Designing a nanobody against bacterial acyl carrier protein

How does a binder cover a surface where acidic side chains, which are costly to take out of water, lie beside hydrophobic ones and small hydroxyl groups? That is the problem posed by this largely helical site on bacterial acyl carrier protein, the small protein that carries growing fatty acid chains between enzymes.

The target sequence is: MMSLTKAQIEEKVKNVVCNQLQVDASEVKADSLFVDDLGADSLDLTELAVAFEDEFDIEIPEADFGQLSTVAGVVDYIQGRLS

The starting binder is a nanobody of 120 residues: EVQLVESGGGLVQPGGSLTLSCAASGSTFIFNAMAWYRQAPGKKRELVAGIFSDGSTRYMDSVKGRFTISRDNAKNSVYLQMNSLRAEDTAVYYCAAEHIGPSKEFSLYWGQGTLVTVSS

Here is the predicted structure of the unmutated complex.
Amino acid sequence: MMSLTKAQIEEKVKNVVCNQLQVDASEVKADSLFVDDLGADSLDLTELAVAFEDEFDIEIPEADFGQLSTVAGVVDYIQGRLS
Amino acid sequence: EVQLVESGGGLVQPGGSLTLSCAASGSTFIFNAMAWYRQAPGKKRELVAGIFSDGSTRYMDSVKGRFTISRDNAKNSVYLQMNSLRAEDTAVYYCAAEHIGPSKEFSLYWGQGTLVTVSS
């Protein structure tokens, strides 16, 4: 946990996104919007949030969910939480 | 301030039934979706059922045919009818409400949870 790099966090985040949204890894970019680009609905966003909490063993406060709209946004958020 | 309050949990025998209710207050909008999640001790939180504002639903496979989700948009409420309960349904059940605003900002609200115990 203490040695995860940003690249390792990004790899894990992309894997969660691909699994939850059933999209191919080649279609997921750092700036992809979960809703507009990857087709997530509100239940998908909740499932993503829960999956990120499980993957990284964190709890995401309600106030922070607005920061979680793209892969890059999630990676930066998790990096801050694990530091 | 949005608050979600669950009720209806309790102790029930296998094969029994319970109805969970969740009322949301403090919102000026209809949620895009409302859902029930559950978490058993030592396990990850999992989606049980979700319902969108248009009435469409999504269920986890193990509850299909036994659980029914419904909502009342006028009351900002969601309900879970649980029939044919099994020991593996024992968990804390959480109400969730989800909103995507006009600028695509995602908001997620959770209730405090209500315990369902299925035991003889």

Residues are numbered sequentially along each chain, not by an antibody scheme, and CDR1, CDR2 and CDR3 are the binder's variable loops. Every structure and every effect on binding here comes from computation, not experiment. Each mutant is made from, and compared with, the best design so far, called the reference.

If only mutants that improve binding are worth keeping, does F52Y qualify? It does; predicted binding goes up. Binder F52, in CDR2, rests against target D41 and L43. Tyrosine keeps both contacts and adds a hydrogen bond to D41, a natural partner for its hydroxyl. Elsewhere, binder R45 gains a contact with target V50 and a salt bridge to E53, while binder E98 loses hold of target L43, so the new hydrogen bond may not be the whole explanation. F52Y is carried forward.

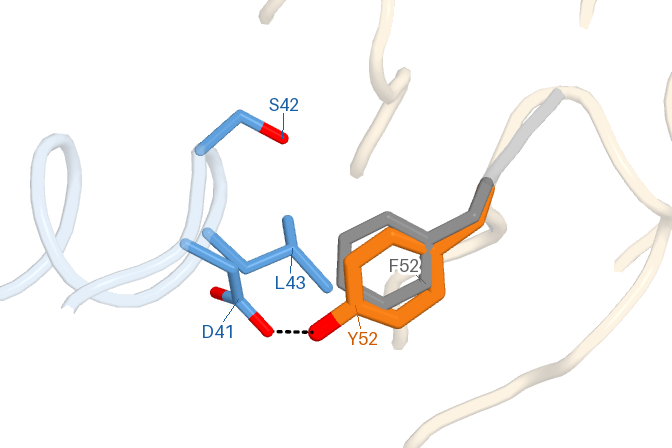
F52Y beside target D41, S42 and L43, with the old side chain in gray, the new one in orange and target residues in blue. Here and below, any dashes link polar atoms that lie close in one sampled model; the discussion ignores those that don't recur across predictions.

Which binds the target more strongly, A35Y or the reference? The reference is predicted to, by a wide margin. Binder A35, in CDR1, only grazes target L43, and with tyrosine there the complex cannot be modelled reliably. A large ring may not fit where a methyl group sat, but there are no dependable contacts to confirm this.

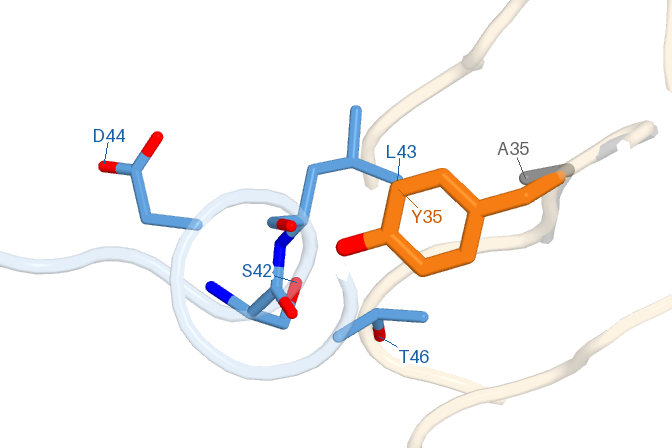
A35Y laid onto the reference's pose, with target S42, L43, D44 and T46.

What happens to affinity when L108W is introduced? Predicted affinity falls steeply. Binder L108, in CDR3, lies against target T46 and F65. Tryptophan touches both and reaches A49 as well, so the contacts alone do not explain the fall. The broad, rigid indole may fit this spot less comfortably than leucine does.

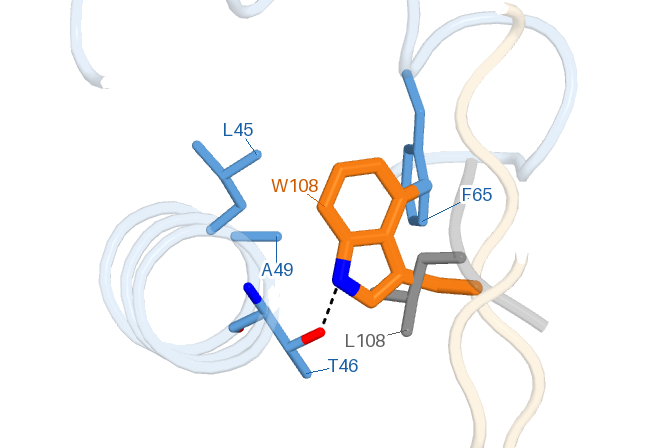
L108W with target L45, T46, A49 and F65.

Is F106V a gain, a loss or a wash? It is a predicted loss. Binder F106, in CDR3, covers target L45, T46 and F65, whereas valine reaches only L45 and F65. Nearby, binder I100 loses target L45, and binder E98 trades its packing against T46 for L45. Valine is still hydrophobic, but is probably too short to fill this patch.

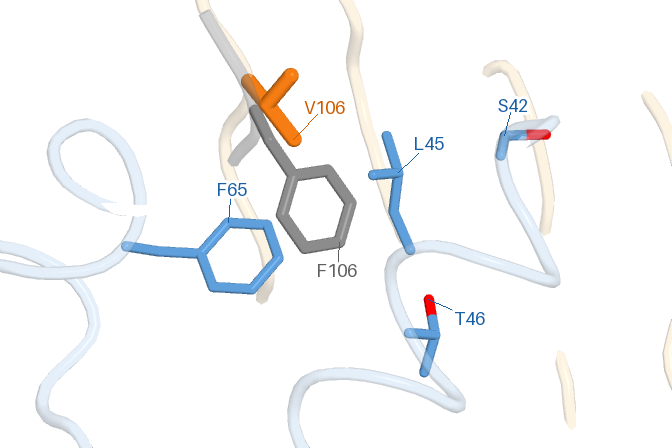
F106V with target S42, L45, T46 and F65.

Does K104Y earn a place by improving binding? It does not; computed binding goes down. Binder K104, in CDR3, forms a salt bridge with target D36. Tyrosine hydrogen bonds to that aspartate instead and lies against both it and V35. The mutant gives up a charge pair and must also accommodate a bulky ring, and this comparison cannot separate the two effects.

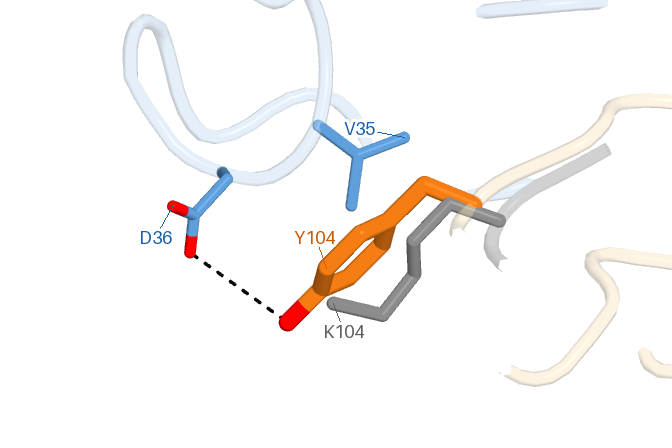
K104Y with target V35 and D36.

How does Y52P rank against the reference? The reference is expected to bind far more strongly. Binder Y52 hydrogen bonds to target D41 and touches D41 and L43, while proline retains only the L43 contact. Proline also restricts the backbone and has no amide hydrogen, so it may distort CDR2 in addition to removing the aromatic ring.

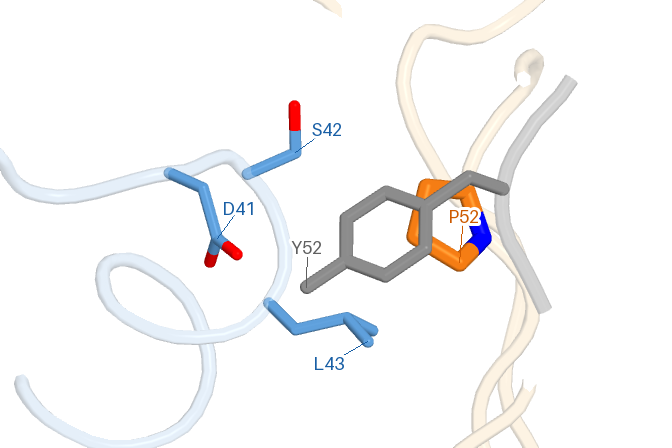
Y52P with target D41, S42 and L43.

What does Y109D do to affinity? Modelled affinity drops sharply. Binder Y109, in CDR3, leans on target E62, and the replacement puts a negative charge close to that glutamate. Repulsion is a likely cause. The change also reaches the framework, where binder Y37 loses its hydrogen bond and packing with target E47. A new hydrogen bond from binder E98 to the backbone of target L43 evidently does not compensate.

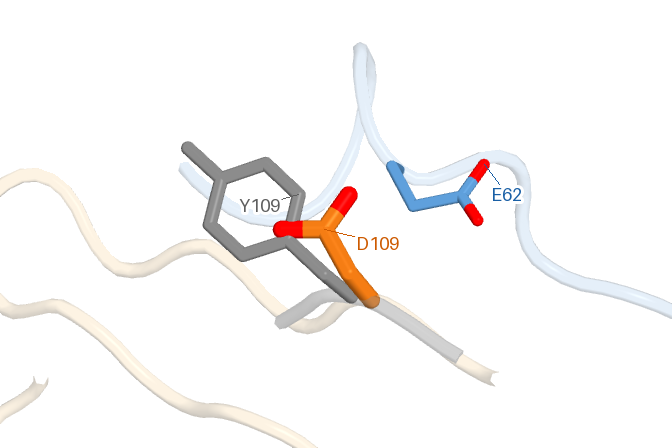
Y109D with target E62.

As a quick check, is I51P a gain, a loss or neither? The prediction is a large loss. Binder I51, in CDR2, hardly reaches target L43. Proline makes fuller contact with it, and binder A35 and E98 gain contacts too. However, binder Y52 loses its hydrogen bond to target D41, and binder R45 parts from target V50 and E53. Such scattered changes suggest that proline disturbs the backbone and shifts how the binder sits.

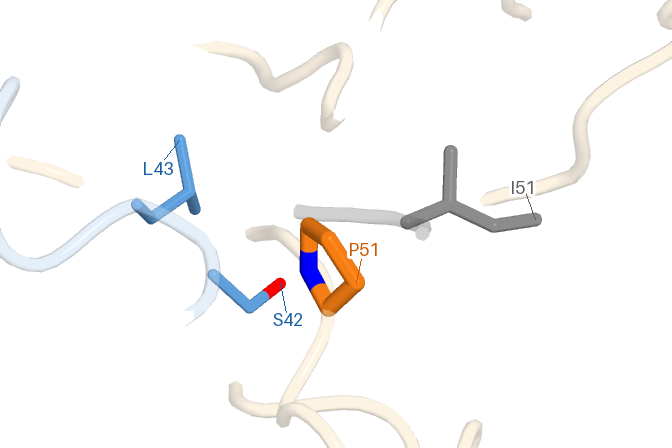
I51P with target S42 and L43.

With room only for improvements, does A33L make the cut? It does; predicted binding rises. Binder A33, in CDR1, touches target L43, and the longer leucine spans both S42 and L43. Binder E98 picks up a hydrogen bond to target S42, although binder R58 loses its salt bridges to target D41 and D44, and binder L47 leaves target E47. Better coverage around L43 plausibly outweighs those losses. The reference is now A33L/F52Y.

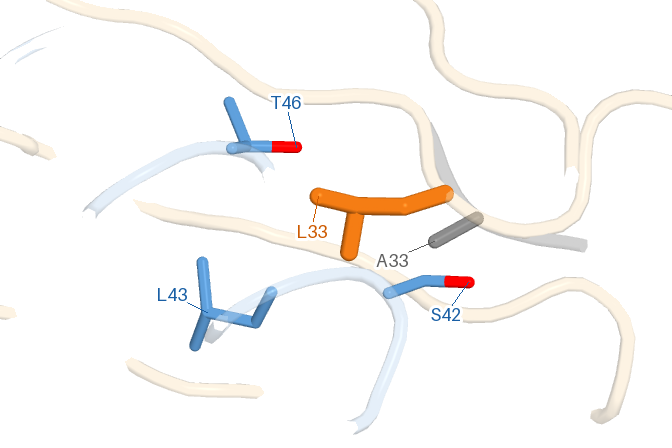
A33L with target S42, L43 and T46.

Between Y52W and this reference, which is the stronger binder? The reference is computed to be much stronger. Here binder Y52 lies against target D41 and hydrogen bonds to it. Tryptophan leaves D41, touches L43 and bonds to S42, while binder E98 loses its own bond to that serine. The larger ring seems unable to take up tyrosine's position.

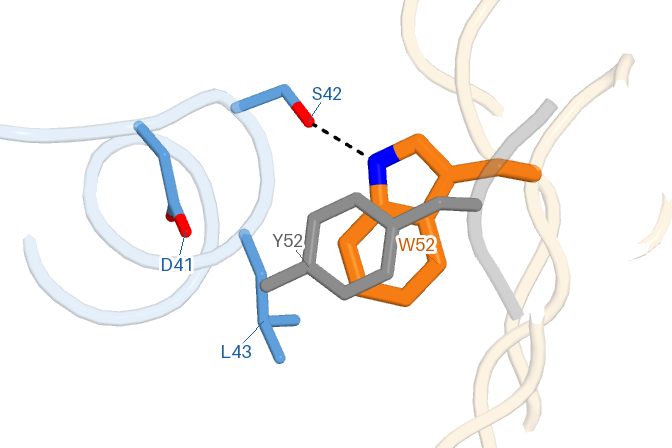
Y52W with target D41, S42 and L43.

How does affinity respond to Y52N? It is predicted to fall. Binder Y52 gives up its packing and hydrogen bond with target D41, and asparagine finds no lasting contact with the target, though binder L33 now touches target T46. Asparagine can donate a hydrogen bond, but it is probably too short to do so here, and it has no aromatic face to offer.

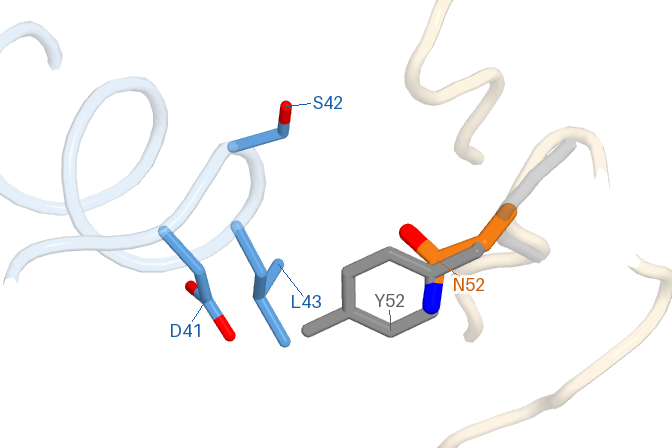
Y52N with target D41, S42 and L43.

Does L108T come out as a gain, a loss or a wash? It comes out as a heavy predicted loss. Binder L108 sits against target T46 and F65, but the threonine mutant yields no trustworthy arrangement of the complex. Threonine is shorter, more polar and branched near the backbone. Taken with L108W, this suggests that the position needs a hydrophobic side chain of a particular size and shape.

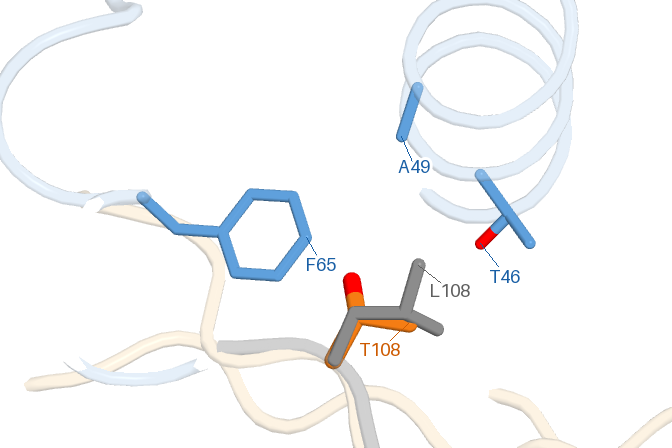
L108T laid onto the reference's pose, with target T46, A49 and F65.

If better binding is the requirement, does E98L meet it? It does; modelled binding goes up. Binder E98, in CDR3, touches target S42 and hydrogen bonds to it. Leucine gives up that bond but lies across S42, L45 and T46. The backbone of binder N32 now bonds to target S42, binder I100 touches the same serine, and binder F106 reaches target L68. A likely reading is that a nonpolar side chain suits this spot better than a carboxylate that must shed water, especially as the serine finds another partner. The reference becomes A33L/F52Y/E98L.

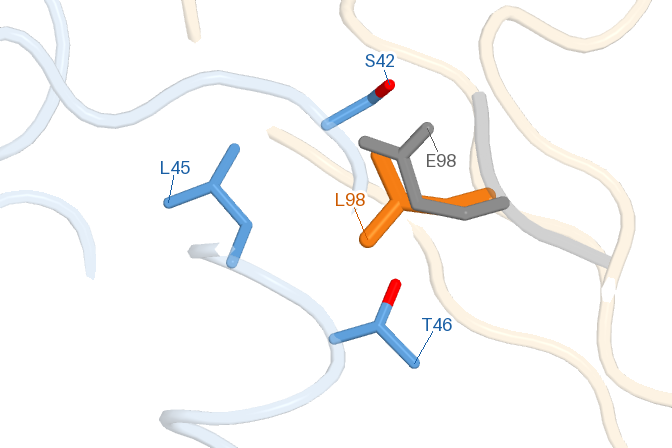
E98L with target S42, L45 and T46.

Which ranks higher for binding, L98M or the reference? Neither; they are predicted to be about equivalent. Methionine at binder position 98 meets the same target residues as leucine, S42, L45 and T46, although the backbone bond from binder N32 to S42 disappears. Either medium-sized nonpolar side chain appears to serve, and L98 stays.

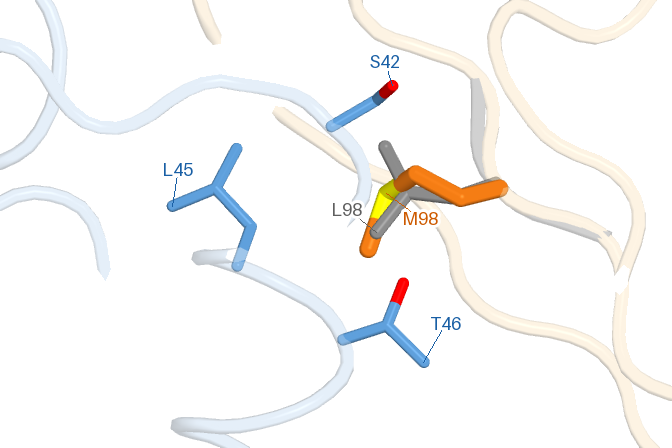
L98M with target S42, L45 and T46.

What becomes of affinity with N32D? Computed affinity holds steady. Binder N32, in CDR1, hydrogen bonds to target S42 through its backbone, and aspartate does the same. The side chain takes no part in that bond, which probably explains why an added negative charge is tolerated here. The reference keeps N32.

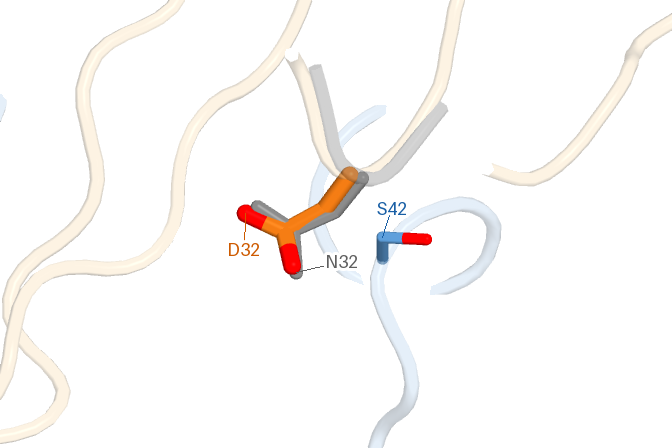
N32D with target S42.

Is Y52F, which restores the starting residue, a gain, a loss or a wash? It is a predicted wash. Phenylalanine at binder position 52 loses the hydrogen bond to target D41 but still rests against D41 and L43. Tyrosine was favored before A33L and E98L were present, so the value of its hydroxyl seems to depend on the surrounding interface. The six-membered aromatic ring looks like the more consistent need. Y52 is retained.

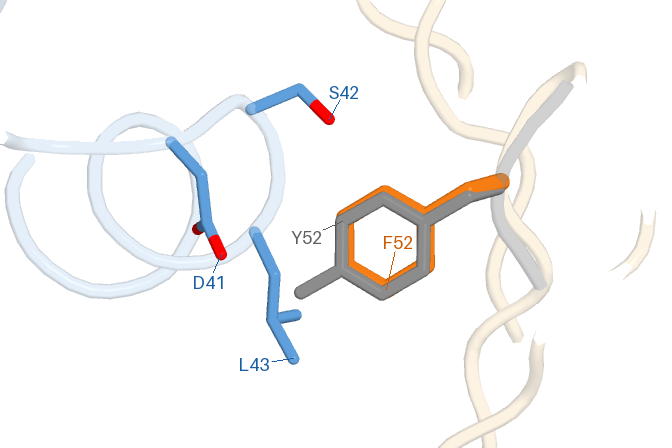
Y52F with target D41, S42 and L43.

Does R58K qualify as an improvement? It does not; predicted binding is flat. Binder R58, in CDR2, lost its salt bridges when A33L came in and now simply lies against target L43. Lysine makes the same contact, presumably because both side chains have a long aliphatic stem. R58 remains.

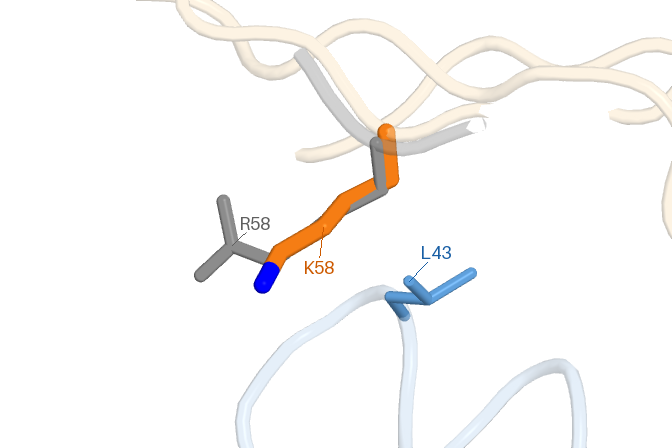
R58K with target L43.

Set K104G beside the reference: which binds more tightly? Neither; the predictions are about level. Binder K104 touches target V35 and forms a salt bridge with D36, while glycine only brushes target S69. Elsewhere, binder R45 gains a salt bridge to target D54. Either that compensates or the D36 bridge contributes little, so the earlier loss with K104Y may owe something to the ring itself. The reference keeps K104.

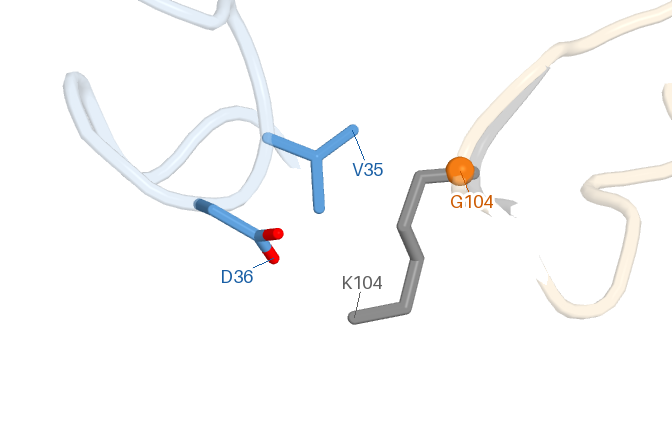
K104G with target V35 and D36.

What happens to affinity when the binder carries L108D? Predicted affinity falls a long way. Binder L108 contacts target T46 and F65, and with aspartate in its place no reliable bound structure emerges. A short, charged side chain would be poorly matched to F65 and might also be repelled by nearby target E62, though this is inferred from the reference's structure.

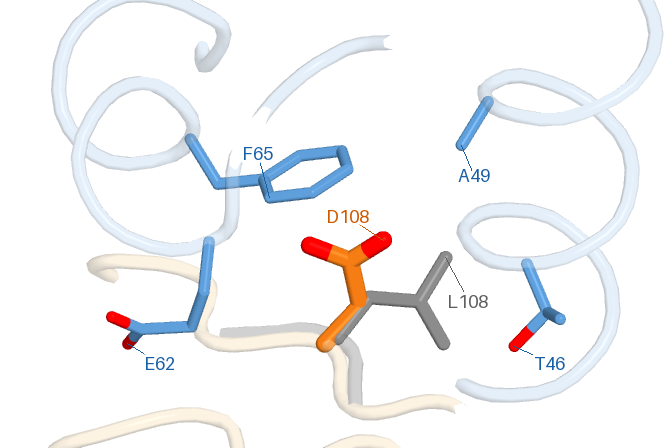
L108D laid onto the reference's pose, with target T46, A49, E62 and F65.

The best design of the series is A33L/F52Y/E98L, which has a confidently modelled interface and is predicted to bind far better than the start. Its sequence is: EVQLVESGGGLVQPGGSLTLSCAASGSTFIFNLMAWYRQAPGKKRELVAGIYSDGSTRYMDSVKGRFTISRDNAKNSVYLQMNSLRAEDTAVYYCAALHIGPSKEFSLYWGQGTLVTVSS

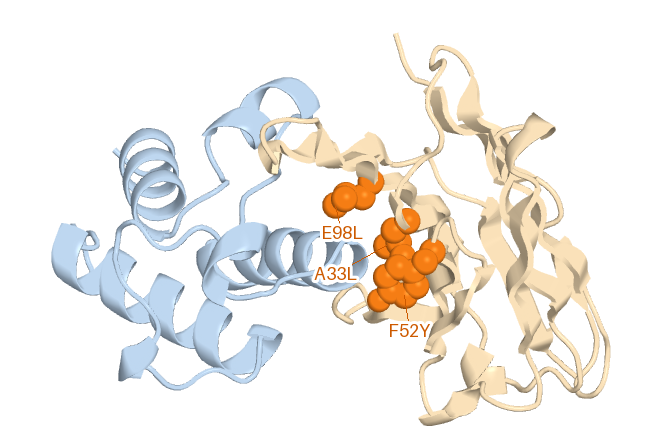
The whole final complex, with the target in pale blue, the binder in pale orange and the side chains of A33L/F52Y/E98L as orange spheres.

For this target, the predictions favor well-fitted nonpolar side chains over the helical surface formed by its S42, L43, L45, T46 and F65. On the binder, that means leucine rather than alanine at 33, leucine or methionine rather than glutamate at 98, and phenylalanine rather than valine at 106. Position 108 favors leucine over the larger, more polar and charged alternatives tried. Position 52 favors tyrosine or phenylalanine against target D41 and L43.

Around this center, the model pairs binder Y37 with target E47, binder R45 with target E53, binder K104 with target D36, and binder Y109 with target E62. Charge pairs do not all appear essential, since glycine is tolerated at 104 and A33L improves the prediction despite the loss of salt bridges. Conservative replacements at binder positions 32 and 58 also make little difference. The predictions argue against proline at 51 or 52, tryptophan or asparagine at 52, tyrosine at 35 or 104, and aspartate at 108 or 109, where the binder faces the target's F65 and E62.